# Refining a helical minibinder against a Penicillium phosphotransferase domain protein

The target is an aminoglycoside phosphotransferase domain-containing protein from Penicillium, and the starting design is a minibinder of 64 residues. Every structure here is a model, and every effect on binding comes from computation rather than experiment.

Target sequence: MTKFSSIAENLPDESVREMNFLDSSFFKEPSKSLPTPAQVRALSTDIHANPQPQPVVFEECEVFVKFGPYVTVAEAQCLWMIKRTFGNEIPVPEIFGWRVDEENYVFLYMELIQGQTLQDGWNELDS

Starting design: NEKALELALAFFDAVEDQYSPEQVKENAEYWMKQVRRVIKEYPPDSPQGQNARVMLAALKKRLQ

Modelled complex:
């Protein structure tokens, strides 16, 4: 009688190399596209020498990009899971998608957090 | 099970890129309350129950 749905079966498919979370706020404007891995690499000076390159910020479209040879899609799956389960009660950056490039570097695209947004709901209630 | 552990370990990597460890720790008890509420409301084999248990494991590890 016991049938266990594994947690993996309810997550975004990790084998997808170009994931767009079309229900995220980024894609509410259908003309928008995520910066490409090539655009991200062009702004990084240390991607080949540093196992944890510094994230790249695209302020105009408000996207924070974490990337590197040891970055995994599990981080994106975690952010996605939290948003769907807890909404704003656990305010994490919204995940927009990911890319895996020819060198198997993972690029995670998420909401750019400017300032104190982790506590925004709490602080707004207090004030 | 192996995926659940992977997600629990990934949680702090995912949030601490843009939030300080202090901000995460200061909110962890409030988040624990939200996690326990979901555990109470949903069957353990439901998506919500499974997800909440992943978060419980992550938060307990951080609060040690």
């Amino acid at each position: 009688m016991t049938k266990f749905s594994s947690i993996a079966e309810n997550l975004p498919d990790e084998s997808v190399r170009e994931m767009n979370f079309l229900d995220s706020s980024f894609f509410k404007e259908p003309s928008k596209s995520l910066p490409t891995p090539a655009q991200v690499r062009a702004l990084s000076t240390d991607i080949h020498a540093n196992p944890q390159p510094q994230p790249v910020v695209f302020e105009e479209c408000e996207v924070f990009v974490k990337f590197g040879p040891y970055v995994t899609v599990a981080e994106a799956q975690c952010l996605w899971m939290i948003k769907r389960t807890f909404g704003n009660e656990i305010p994490v950056p919204e995940i927009f998608g990911w890319r895996v490039d020819e060198e198997n570097y993972v690029f995670l695209y998420m909401e750019l957090i400017q300032g104190q947004t982790l506590q925004d709901g709490w602080n707004e209630l207090d004030s | 099970n192996e995926k659940a552990l992977e997600l629990a370990l990934a949680f702090f990597d995912a949030v601490e890129d843009q939030y300080s460890p202090e901000q995460v720790k200061e909110n962890a008890e409030y988040w624990m309350k939200q996690v326990r509420r979901v555990i109470k409301e949903y069957p353990p084999d439901s998506p919500q129950g499974q997800n909440a248990r992943v978060m419980l494991a992550a938060l307990k590890k951080r609060l040690q």

The binder's first helix lies along a target helix, setting L7, A10, F11 and A14 against the target's A74 to I82 stretch. Binder K3 and D17 form salt bridges with target E14 and K66, and binder Q18 hydrogen bonds to the target's backbone. On the second helix, W31 meets target I90 and P91, while V35 and V38 rest on target F86. The third helix brings N51, V54 and M55 against target M81.

Each mutant is made from, and compared with, the best design so far, called the reference.

1. E to K at position 26 and Q to A at position 48 together give a predicted loss. Both sites are peripheral: the new lysine grazes target Q119, and position 48 only brushes target T85 before and after. Binder Q50 loses its packing and backbone hydrogen bond with target I7, which may matter, but neither substitution can be blamed alone.

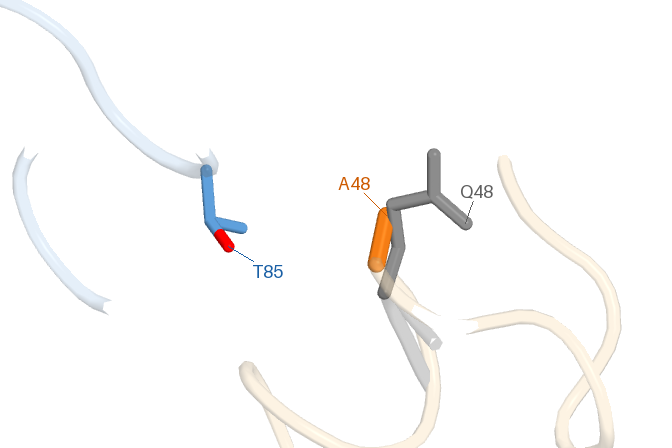
Q to A at position 48 beside target T85, with the old side chain gray, the new one orange and the target's residues blue. Each close-up shows one of several predicted models, with close polar atoms joined by dashes; only those that persist from model to model count as bonds in the text.

2. With V to L at position 35, the modelled interface deteriorates sharply. This second-helix residue keeps target F86 and now reaches I90 too, but binder A14 loses target E75 and binder Q50 loses a hydrogen bond. The longer side chain may disturb how the helices sit.

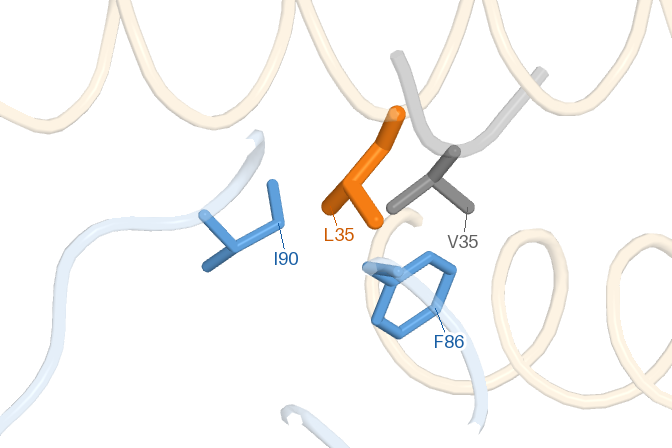
V to L at position 35, with target F86 and I90.

3. F to S at position 11 brings a large predicted loss. The phenylalanine lies against target C78 and I82; with serine, the binder cannot be placed reliably at all. A small polar group probably cannot replace the ring on this hydrophobic patch.

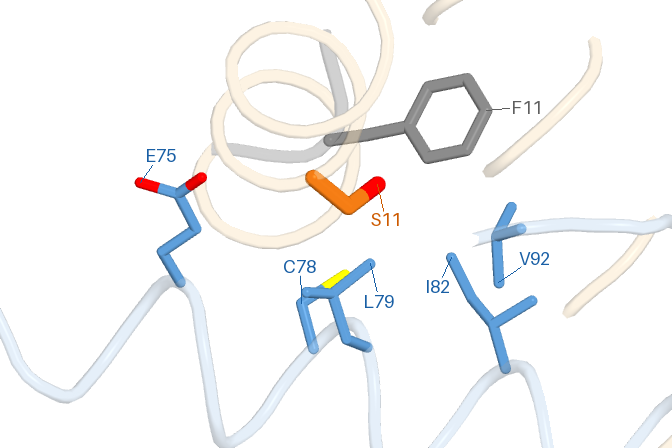
F to S at position 11, with target C78, L79, I82 and V92.

4. The mutant with N to Y at position 51 is predicted to bind far more weakly. On the third helix, tyrosine gives up the hydrogen bond to target T85 and spreads over I7, M81, I82 and F86. Farther off, binder D13 loses its backbone hydrogen bond to target K66, suggesting that accommodating the ring unsettles the first helix.

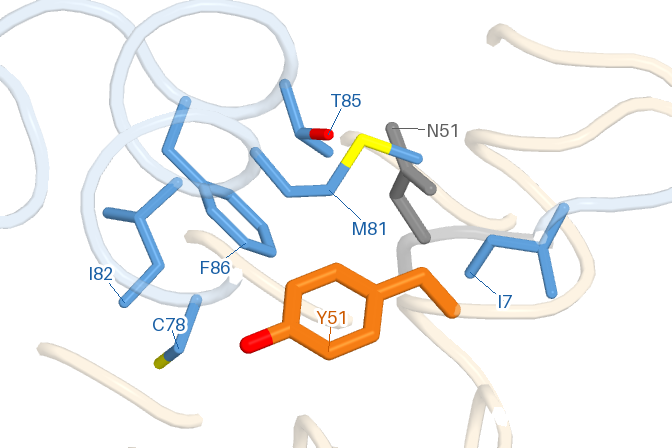
N to Y at position 51, among target I7, M81, I82, T85 and F86.

5. Pairing E to K at position 22 with Y to K at position 30 yields a predicted gain, and both enter the reference. Position 22 has no lasting target contact either way, while position 30 trades a faint touch on target E89 for one on N123. These contacts do not explain the gain or show which substitution supplies it.

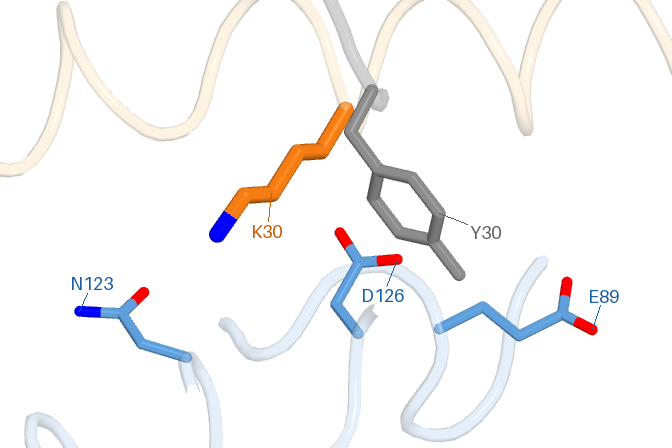
Y to K at position 30, with target E89, N123 and D126.

6. After F to M at position 11, the modelled interface deteriorates. Methionine keeps target C78 but loses I82, and the binder shifts. Taken with the serine result, this suggests that a flexible hydrophobic chain only partly fills the space that suits the ring.

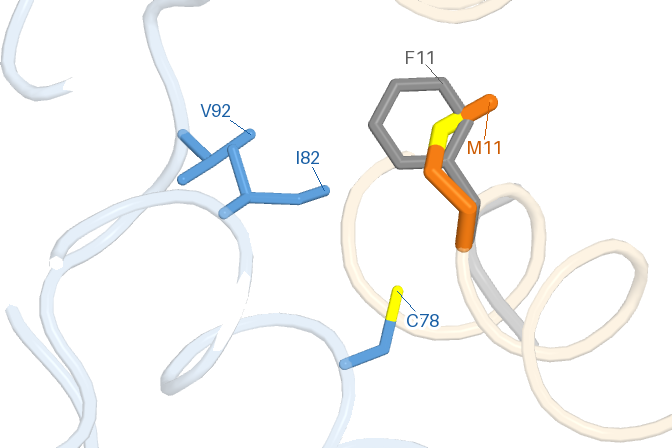
F to M at position 11, with target C78, I82 and V92.

7. V to K at position 15 causes a large predicted loss. Lysine, at the end of the first helix, still touches target V92 and adds a hydrogen bond to the backbone of P91. However, the binder moves, and its Y19 leaves target L118. Putting a charge in these nonpolar surroundings probably costs more than the bond repays.

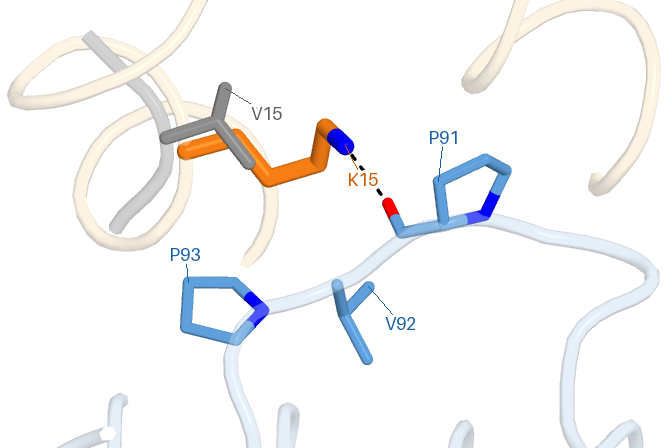
V to K at position 15, beside target P91, V92 and P93.

8. With L to V at position 7, the design is predicted to bind more weakly. Valine retains target L11, Q77 and C78 but no longer reaches I7. Its shorter reach may be responsible, as may branching next to the backbone, which suits helices poorly.

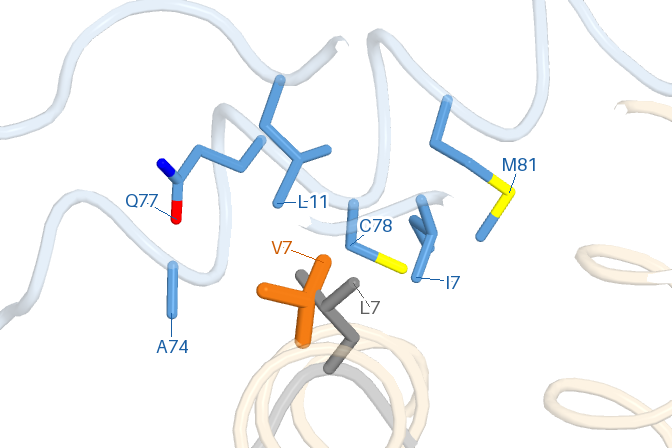
L to V at position 7, with target I7, L11, Q77 and C78.

9. N to A at position 27 improves the modelled interface and is carried forward. In the reference, this second-helix asparagine only skims target N123; alanine settles against P91 as the binder shifts. Binder Y19 gains a hydrogen bond to the backbone of target V92, and binder L7 picks up target A8 and M81. A small nonpolar side chain plausibly lets the helix approach the target loop.

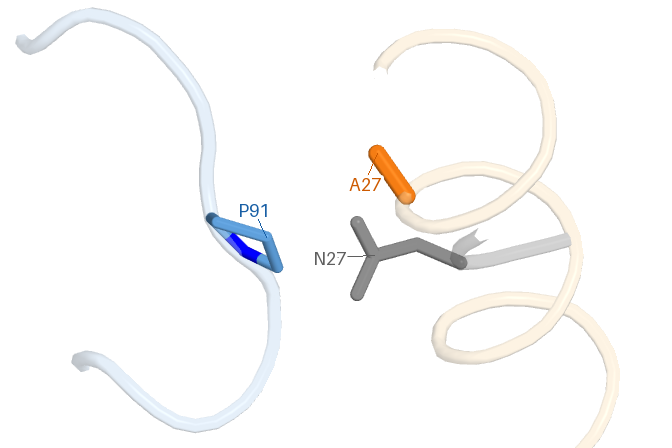
N to A at position 27 near target P91, with the old binder overlaid on the new pose.

10. N to K at position 51 leaves predicted binding about the same, so the reference stands. In the shifted pose, asparagine hydrogen bonds to the backbone of target I7. Lysine exchanges that bond for a salt bridge with target E9 while staying against A8, apparently an even trade.

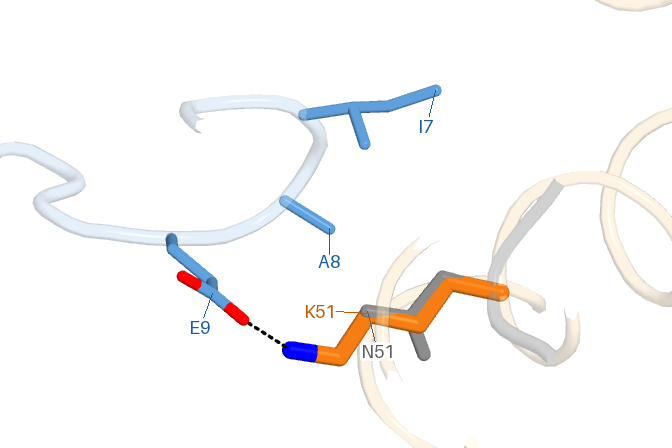
N to K at position 51, with target I7, A8 and E9.

11. K to E at position 3 produces a predicted loss. Lysine pairs with target E14, hydrogen bonds to Q77 and lies against L11, whereas glutamate holds none of these contacts. Repulsion from target E14 is a likely cause.

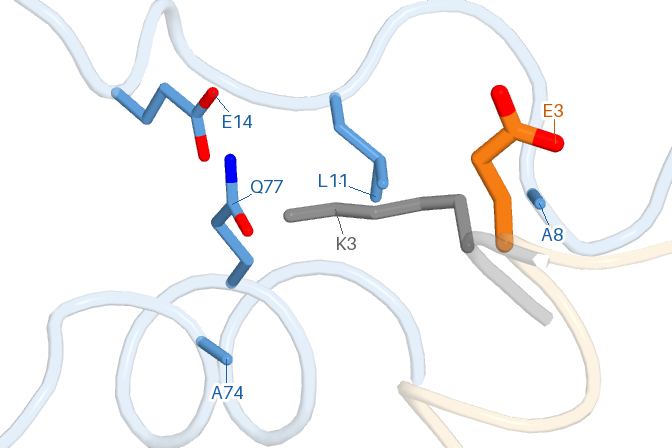
K to E at position 3, with target L11, E14 and Q77.

12. K to L at position 22 makes no appreciable difference to the modelled interface and is not kept. Neither side chain engages the target consistently, which fits the indifference to losing this charge.

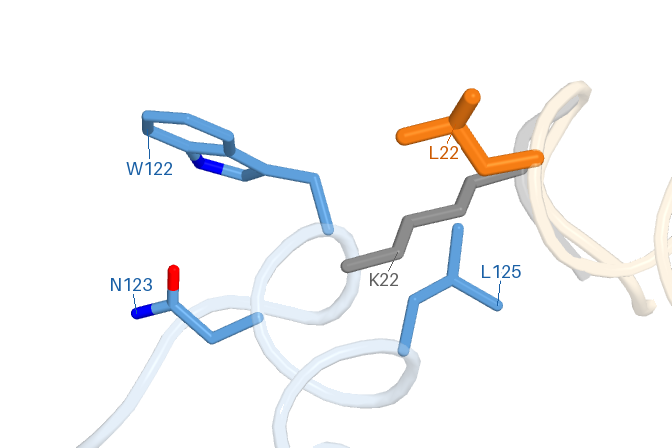
K to L at position 22, with target W122, N123 and L125.

13. For D to E at position 13, predicted binding is essentially unchanged, and aspartate stays. Both residues make the backbone hydrogen bond with target K66, and both hold a negative charge close to target E75. Lengthening the side chain leaves that local chemistry intact.

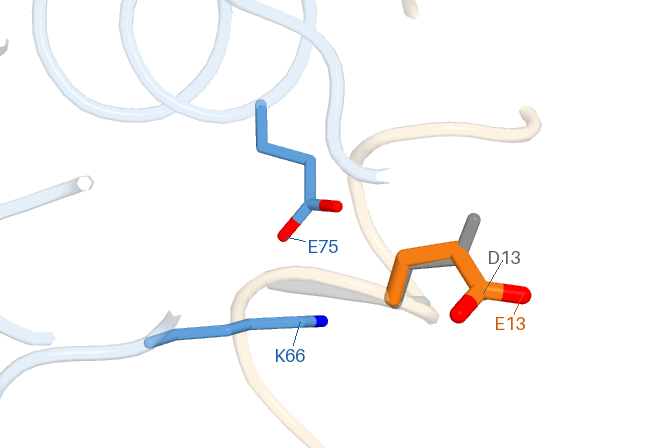
D to E at position 13, beside target K66 and E75.

14. The mutant carrying W to F at position 31 is predicted to bind more tightly and becomes the reference. Phenylalanine gives up target C78 but keeps M81, I82, F86 and I90. Nearby, binder K30 gains target I90 and binder V38 gains target F86, so the smaller ring may let the second helix seat better.

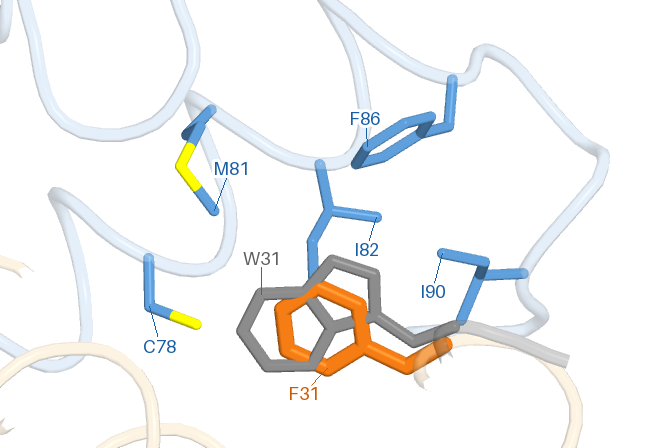
W to F at position 31, among target C78, M81, I82, F86 and I90.

15. Combining A to Q at position 4 with A to T at position 10 results in a predicted loss. Glutamine only grazes target F4 and A8, and threonine meets target A74 and E75 as alanine does. Binder L7 loses target A8 and A74, hinting that added bulk nudges the first helix away, though the two effects cannot be separated.

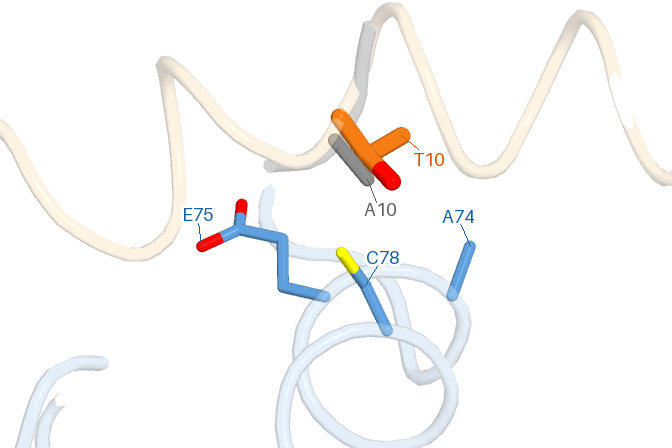
A to T at position 10, with target A74, E75 and C78.

16. L to Q at position 7 plus K to I at position 30 leaves the modelled interface about level, and neither is adopted. Glutamine loses target A8 and A74 but keeps L11, Q77 and C78, adding a hydrogen bond to the C78 backbone. Isoleucine covers target I90 and P91, as lysine does. The new bond may offset lost packing, or one substitution may mask the other.

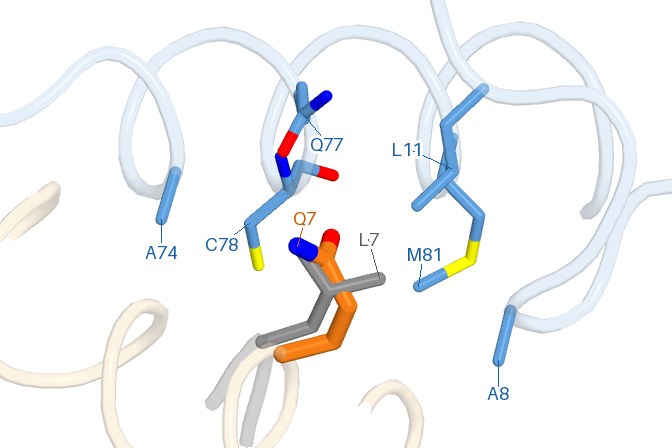
L to Q at position 7, with target A8, L11, A74, Q77 and C78.

The best design is mutant 14, a large predicted gain over the start, with a confidently modelled interface. It carries E to K at position 22, N to A at position 27, Y to K at position 30 and W to F at position 31.

Final design: NEKALELALAFFDAVEDQYSPKQVKEAAEKFMKQVRRVIKEYPPDSPQGQNARVMLAALKKRLQ

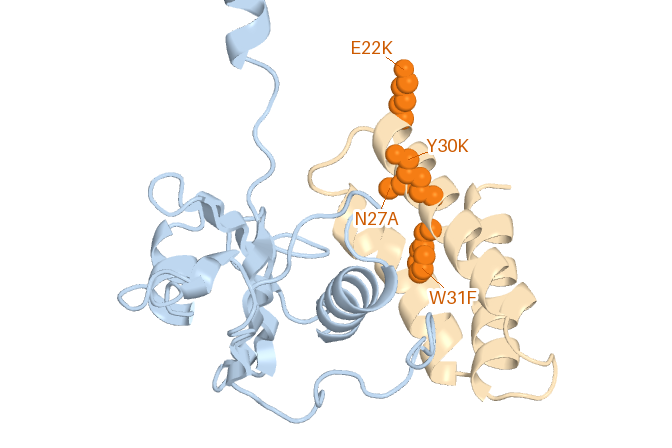
The final complex, with the target pale blue, the binder pale orange and the side chains that differ from the start as orange spheres.

Against this target, the predictions favor a closely fitted hydrophobic core. Binder positions 11 and 31 do best with phenylalanine, together covering target C78, M81, I82, F86 and I90. Compact nonpolar residues suit the adjoining target loop: alanine at binder position 27 against target P91, and valine at 15 against target V92. Position 7 prefers leucine to valine, although glutamine is tolerated alongside isoleucine at 30.

Around that core, the models favor lysine at position 3, facing target E14. Binder D17 and Q18 keep their polar contacts, though neither is varied, and positions 13, 22 and 51 allow some latitude. The predictions argue against shrinking position 11, putting lysine at 15 or reversing the charge at 3. They also disfavor extra bulk as leucine at 35, tyrosine at 51, or larger residues at 4 and 10 together, even when that bulk adds contacts.